The target is a CBS domain-containing protein from Propionispora.

Target sequence: MAVKKIMTSERVYTTVSVQRAERIAEECGVGLVLVEAEVKSGNKYMNDFEVAGPVGNVEKFLVRLKDVEVL

Starting binder: MEEIRLEFIGEDDKKSKIRIRVESPKDVRSVFVLVTFKVLELGGTPNIKPDGKKSFIVSLPREYAPSLVEFLKEHFNVKITIEREN

Modelled complex:
């Protein structure tokens, strides 16, 4: 029996494109699903994702995503 | 029970690809989390990517696909679609 990993899931709203978020998720080793596309938030459109996986990997994904989003 | 649709879209001697489609937008998150956690439990990598809204594609070792399907049947009303050749 393998060592149990702590797993988590997070809801993410971001202006990052589906394609770019997918690439980041693959690199971080997390699962990603698009819940809703182009949700209006103020005067911007954002993608609504759910990300899931080992907690460390999810944390890396969130950091990478925010680094890209600022632009 | 919520209905989900599973479509086997690819298979080789090592891996199976399954498209999972959810009819309700709110249910896609719970299905996705359950699938991801089950794949990790089976010892696979959570290779799960978006396939438009309410749909995602799971790639996992071929030998794990039956276990995932049976697990999902315990939680959802599973409809399986197999593409006919031609």
């Amino acid at each position: 029996m393998a060592v149990k990993k702590i797993m988590t899931s997070e809801r993410v709203y971001t202006t990052v494109s589906v394609q770019r978020a997918e690439r980041i998720a693959e690199e971080c080793g997390v699962g990603l699903v698009l819940v809703e596309a182009e949700v209006k938030s103020g005067n911007k459109y954002m993608n609504d994702f759910e990300v899931a996986g080992p907690v460390g990997n999810v944390e890396k994904f969130l950091v990478r995503l925010k680094d890209v989003e600022v632009l | 029970m919520e209905e989900i649709r599973l479509e086997f879209i690819g298979e080789d001697d090592k891996k199976s690809k399954i498209r999972i489609r959810v009819e309700s937008p709110k249910d896609v998150r719970s299905v996705f989390v359950l699938v991801t956690f089950k794949v990790l439990e089976l010892g696979g990598t959570p290779n799960i990517k978006p396939d438009g809204k309410k749909s995602f594609i799971v790639s996992l070792p071929r030998e794990y696909a039956p276990s995932l399907v049976e697990f999902l049947k315990e939680h959802f009303n599973v409809k399986i679609t197999i593409e006919r050749e031609n």

Every structure and every effect on binding described here comes from computation, not from experiment.

## Variant 1: P25K and I48V

Binder P25, in the first helix, has no steady target contact, while I48, in the third strand, makes a backbone hydrogen bond with target L32. Do P25K and I48V compromise binding?

They don't; they are predicted to strengthen it, and this variant becomes the incumbent, the design that further edits build on and must beat. V48 keeps the backbone bond and K25 makes no steady contact, so the contacts don't explain the gain.

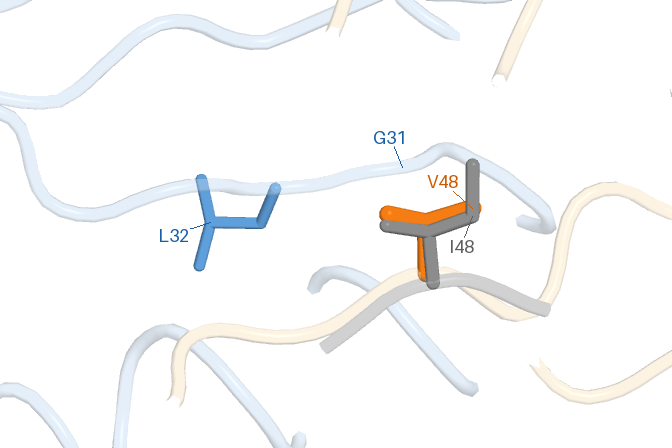
I48V beside target G31 and L32, with the old side chain gray, the new one orange and target residues blue. Each close-up shows one of several predicted models, with close polar atoms joined by dashes; the text counts only contacts that most of the models share.

## Variant 2: F8Y, V33R and T36V

Binder F8, in the first strand, has no steady contact. On the helix, V33 grazes target S9 and E50, and T36 rests on target A52. How would binding shift with F8Y, V33R and T36V?

It would probably strengthen, and all three edits join the incumbent. R33 packs against S9 and forms a salt bridge with E50, V36 stays on A52, and Y8 remains uninvolved. Binder P46 gains a backbone hydrogen bond to target G31. The charge pair and a greasier surface against alanine may both help.

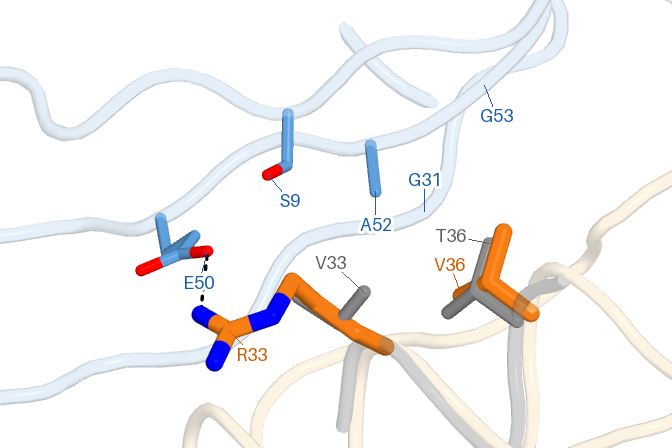
V33R and T36V with target S9, G31, E50, A52 and G53.

## Variant 3: V36Y and P50E

Binder V36 sits on target A52, and P50, in the third strand, nestles against target V18, E22, L32, V33 and L34. Do V36Y and P50E make the binder stickier?

No, far less sticky in the prediction, so the incumbent stays. The glutamate hydrogen-bonds to target E22 through the backbone but gives up L32 and V33. Y36 reaches target G53, while binder L40 loses G53 and P54. Charge on a largely nonpolar patch and crowding by the ring are both plausible costs.

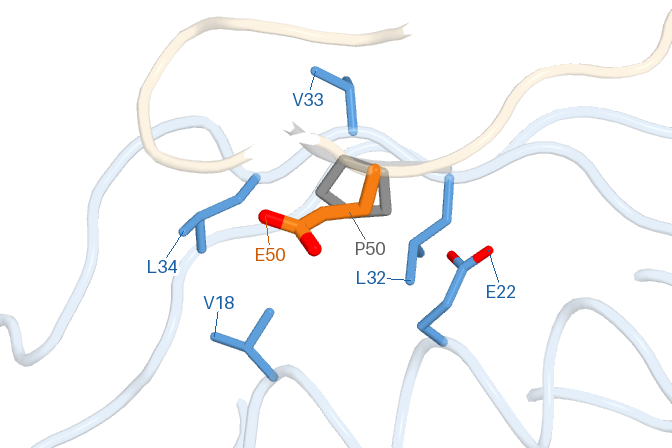
P50E with target V18, E22, L32, V33 and L34.

## Variant 4: D13E and K49R

Binder D13 lies in a loop without steady contacts, and strand residue K49 only brushes target E22 and L32. Relative to the incumbent, would D13E and K49R be expected to raise or lower binding?

Neither, most likely, and they are not kept. E13 stays out of contact and R49 just brushes L32, though binder P46 loses its backbone bond. Both edits preserve charge at peripheral positions, which may be why little changes.

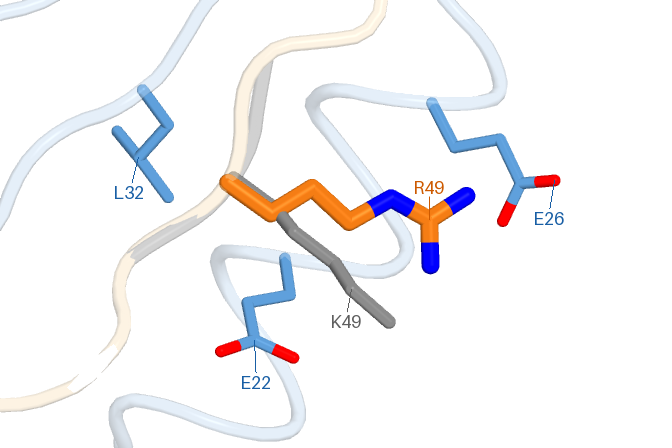
K49R with target E22, E26 and L32.

## Variant 5: R29T, P46S and K53Y

On the binder's helix, R29 lies against target R11 and V35 and pairs with E50. In the loops, P46 touches target G29 and V30 and bonds to G31, while K53 pairs with target E36. Do R29T, P46S and K53Y compromise binding?

Yes, predicted binding weakens, and the edits are dropped. T29 touches only E50, S46 only V30, and Y53 hardly reaches V35. The lost packing, salt bridges and backbone bond could each contribute.

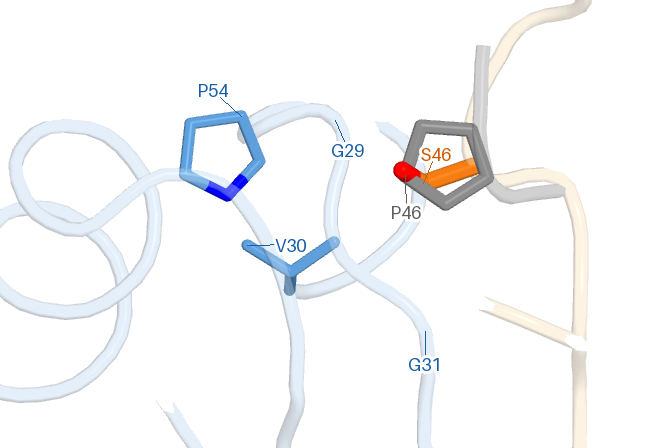
P46S with target G29, V30, G31 and P54.

## Variant 6: R29E and E41Q

Binder R29 sits between opposite charges, target R11 and E50, while E41, farther along the helix, has no steady partner. How would binding shift with R29E and E41Q?

It would probably not shift, so the incumbent stands. E29 still packs on target V35 and E50, but now forms its salt bridge with R11 and has E50 as a like-charged neighbor. Either charge seems to find one attraction and one repulsion here. Q41 makes no steady contact.

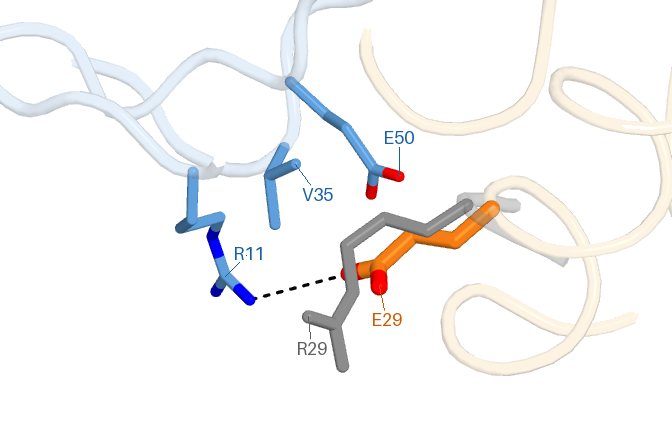
R29E with target R11, V35 and E50.

## Variant 7: F37S, K49V and P50R

Binder F37, on the helix, leans on target M7. K49 skims target E22 and L32, and P50 covers the patch around target V18 and L34. Do F37S, K49V and P50R make the binder stickier?

No, it is predicted to be far less sticky, with no reliable placement on the target, and the variant is discarded. Losing an aromatic contact while putting charge on the proline's patch may be too much, though the edits cannot be separated.

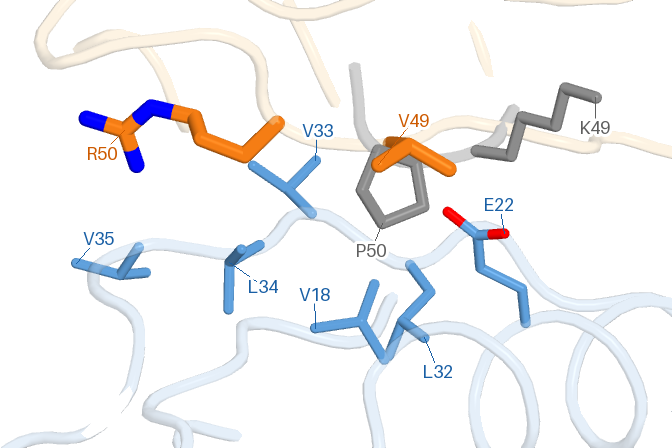
P50R and K49V with target V18, E22, L32, V33, L34 and V35.

## Variant 8: R33Q and E41K

Binder R33 touches target S9 and pairs with E50, whereas E41 has no steady contact. Would R33Q and E41K be expected to raise or lower binding?

Neither; they would likely leave it about unchanged, and the incumbent remains. Q33 hydrogen-bonds to both S9 and E50, and K41 finds no partner. Neutral hydrogen bonds can apparently stand in for this salt bridge.

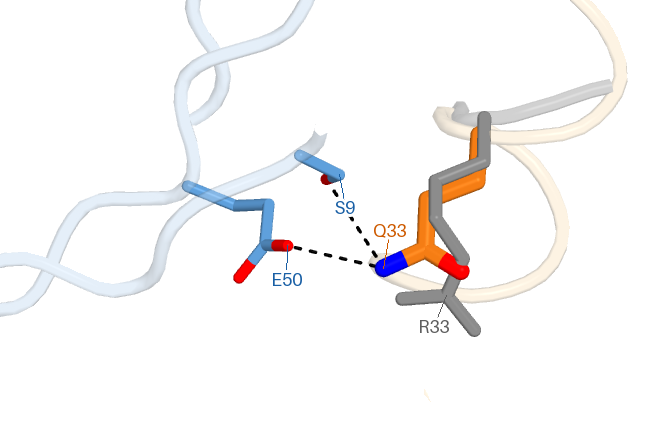
R33Q with target S9 and E50.

## Variant 9: K53W and F56N

Binder K53 forms a salt bridge with target E36, and F56, in the fourth strand, rests on target V33. Do K53W and F56N compromise binding?

Yes, in the model they do, and neither is kept. Neither new residue holds a steady contact, the binder shifts position, and its R29 slips off target R11 and V35. The original pair probably helps secure this edge of the interface.

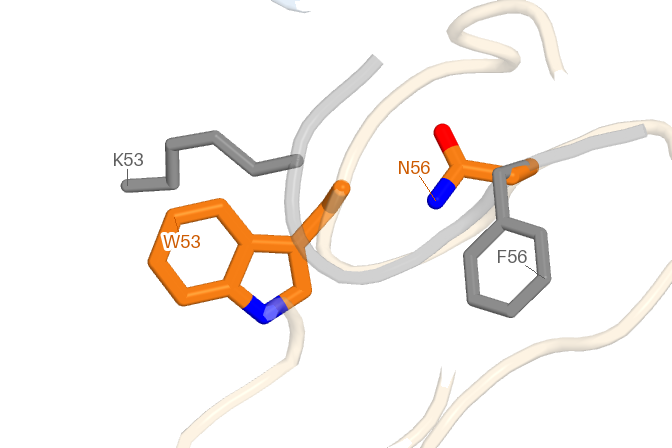
K53W and F56N, with the old binder laid onto the new pose and no target residue close enough to draw.

## Variant 10: V48W and K49V

Binder V48 bonds through its backbone to target L32, which K49 lightly touches. How would binding shift with V48W and K49V?

It would likely weaken sharply, so the incumbent stays. No dependable complex emerges. Tryptophan may be too bulky to let the backbones meet, although K49V could share the blame.

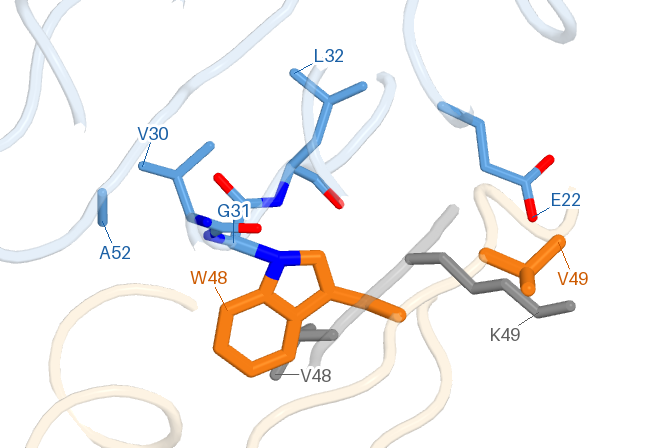
V48W and K49V with target E22, V30, G31, L32 and A52.

## Variant 11: F32Y and V36S

Binder F32, on the helix, spreads across two target strands, touching G31, L32, V33, E50, V51 and A52. Binder V36 also meets A52. Do F32Y and V36S make the binder stickier?

No, much less sticky by prediction, and the pair is set aside. The model cannot dock the variant with confidence. Each edit brings a hydroxyl to a mostly nonpolar surface, where it may shed water without finding a hydrogen-bond partner.

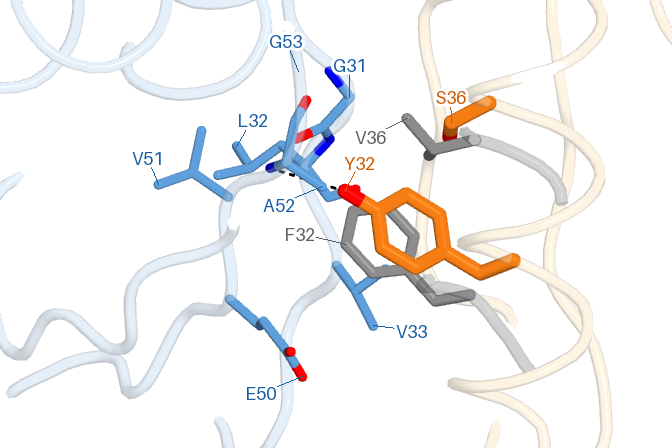
F32Y and V36S with target G31, L32, V33, E50, V51, A52 and G53.

## Variant 12: F32I and L40A

Binder F32 covers the target's sheet, and L40, two helical turns later, contacts target M7, G53 and P54. Would F32I and L40A be expected to raise or lower binding?

Lower it greatly, most likely, leaving the incumbent in place. The binder's position becomes uncertain. Both replacements are nonpolar but smaller, which suggests that size and shape matter as well as greasiness.

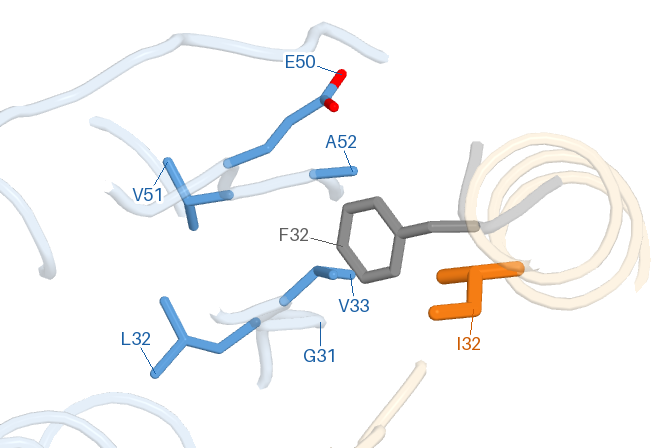
F32I with target G31, L32, V33, E50, V51 and A52.

## Variant 13: V36F and T45H

Binder V36 touches target A52, and loop residue T45 grazes target G29. Do V36F and T45H compromise binding?

Yes, computed binding drops, and they are not carried forward. H45 has no steady contact. F36 extends to target G53, and binder L40 loses G53 and P54, just as it did alongside Y36. A ring here seems to displace its neighbor.

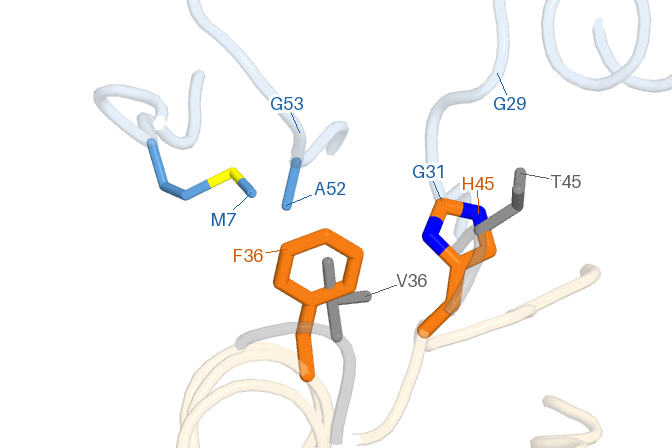
V36F and T45H with target M7, G29, G31, A52 and G53.

## Variant 14: R29N and V36E

Binder R29 stretches over target R11, V35 and E50, while V36 covers target A52. How would binding shift with R29N and V36E?

It would likely become far weaker, and the incumbent holds. With no trustworthy structure to inspect, the reasons are tentative: asparagine may be too short for its site, and glutamate would put charge against a nonpolar surface.

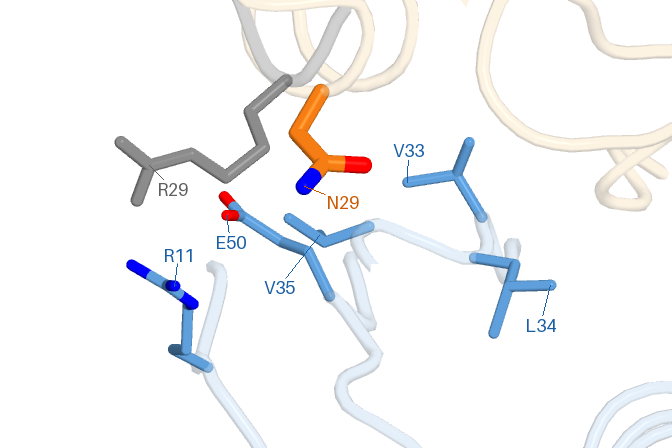
R29N with target R11, V33, L34, V35 and E50, the variant laid onto the earlier design's pose.

## Variant 15: F32L and V48L

Binder F32 and V48 both meet target L32, one through packing and the other through its backbone. Do F32L and V48L make the binder stickier?

No, it is modelled as less sticky, and both are dropped. L48 keeps the backbone bond and adds target G31. The leucine at binder position 32 no longer reaches target L32, and binder F37 and L40 lose target M7. The helix may seat less well without the flat ring.

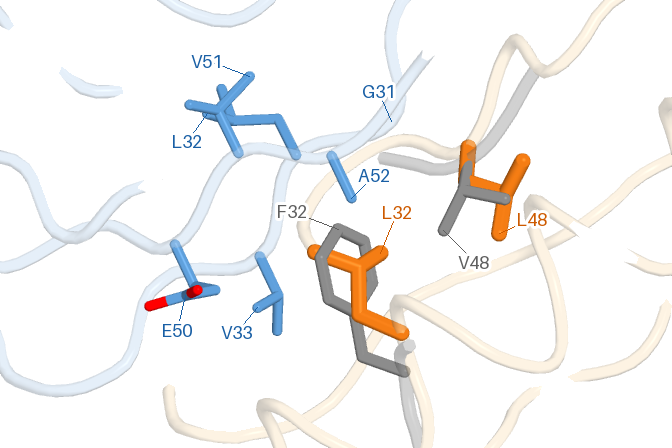
F32L and V48L with target G31, L32, V33, E50, V51 and A52.

## Variant 16: R29F and F37H

Binder R29 touches target R11 and V35 and pairs with E50, and F37 rests on target M7. Would R29F and F37H be expected to raise or lower binding?

Lower it, most likely, so the incumbent is unchanged. F29 packs against target V33, V35 and E50 but cannot form a salt bridge, and H37 scarcely reaches M7. The added nonpolar contact apparently fails to repay those losses.

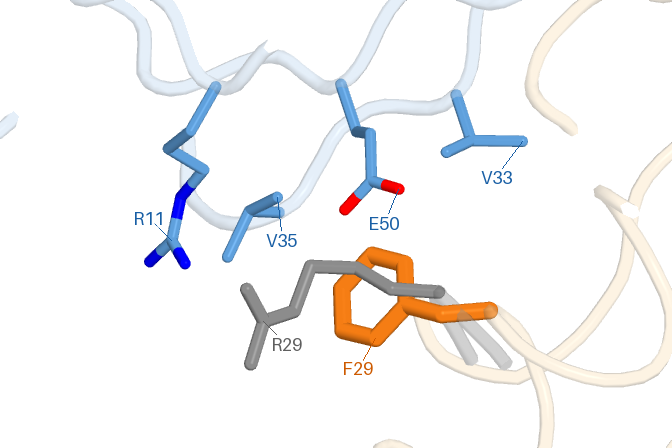
R29F with target R11, V33, V35 and E50.

## Variant 17: V28L and V36M

On the binder's helix, V28 touches target V33, and V36 touches target A52. Do V28L and V36M compromise binding?

They don't; predicted binding strengthens, and this variant becomes the incumbent. L28 stays on V33, while M36 spans target G31 and A52. Binder K25 now packs on target V35 and pairs with target E36, though P46 loses its backbone bond. Flexible methionine may fill space without displacing L40 as the rings did, but L28 could equally deserve credit.

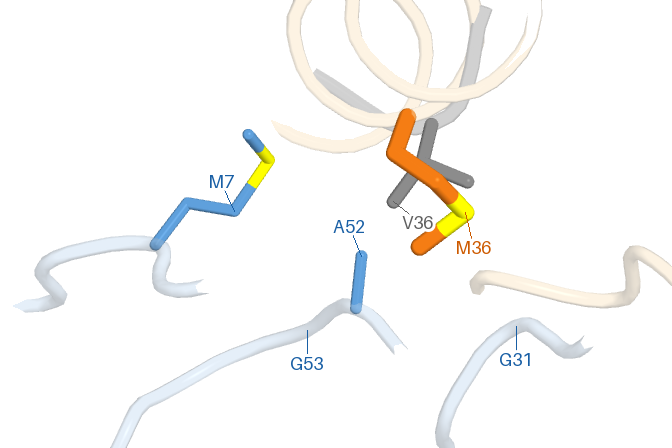
V36M with target M7, G31, A52 and G53.

## Variant 18: F32L, L40I and K49E

Binder F32 lies across the target's sheet, L40 meets target M7, G53 and P54, and K49 skims target E22 and L32. How would binding shift with F32L, L40I and K49E?

It would likely weaken severely, so none is kept. No convincing arrangement is found. Reshaping both nonpolar residues may spoil the helix's fit, and E49 could repel target E22.

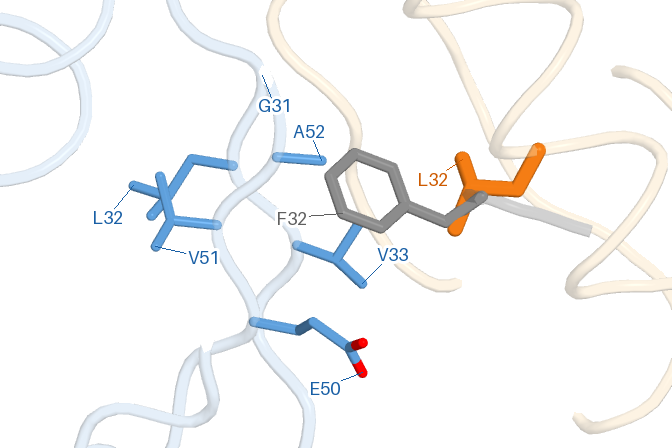
F32L with target G31, L32, V33, E50, V51 and A52.

## Variant 19: R29Y and F56Y

Binder R29 packs on target V35 and pairs with E50, and F56 lies against target V33. Do R29Y and F56Y make the binder stickier?

No, far less sticky according to the model, which cannot place the variant reliably. Y29 gives up the charge, and Y56 may press a hydroxyl into a nonpolar contact. The incumbent stays.

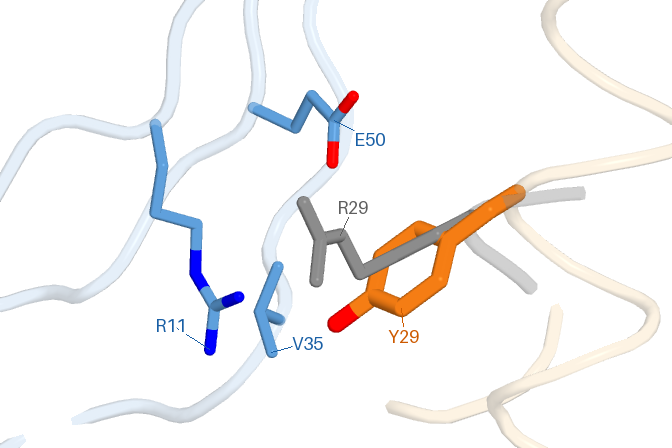
R29Y with target R11, V35 and E50.

## What this target wants

The best design is variant 17, which differs from the start by F8Y, P25K, V28L, V33R, T36M and I48V and is predicted to bind far better.

Final binder: MEEIRLEYIGEDDKKSKIRIRVESKKDLRSVFRLVMFKVLELGGTPNVKPDGKKSFIVSLPREYAPSLVEFLKEHFNVKITIEREN

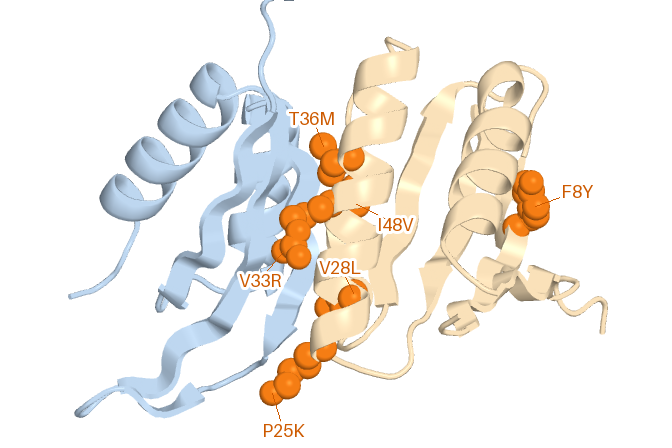
The final complex, with the target pale blue, the binder pale orange and side chains that differ from the start as orange spheres.

The predictions favor a nonpolar helix face against the target's sheet: binder F32 across the strands, L28 on target V33, F37 on target M7, and L40 on target M7, G53 and P54. Binder position 36, over target A52, does best with methionine or valine. Beside the helix, they favor a compact V48 with its backbone bonded to target L32, P50 on the patch by target V18, and F56 on target V33.

Around this core, they favor long polar side chains: arginine or glutamate at binder position 29, between target R11 and E50; arginine or glutamine at 33, by target S9 and E50; and lysines at 25 and 53, facing target E36.

They disfavor replacing binder F32, reshaping L40, rings or polar groups at 36, charge at 50, great bulk at 48, and short or aromatic residues at 29. Because every variant combines edits, these single-position preferences remain inferences.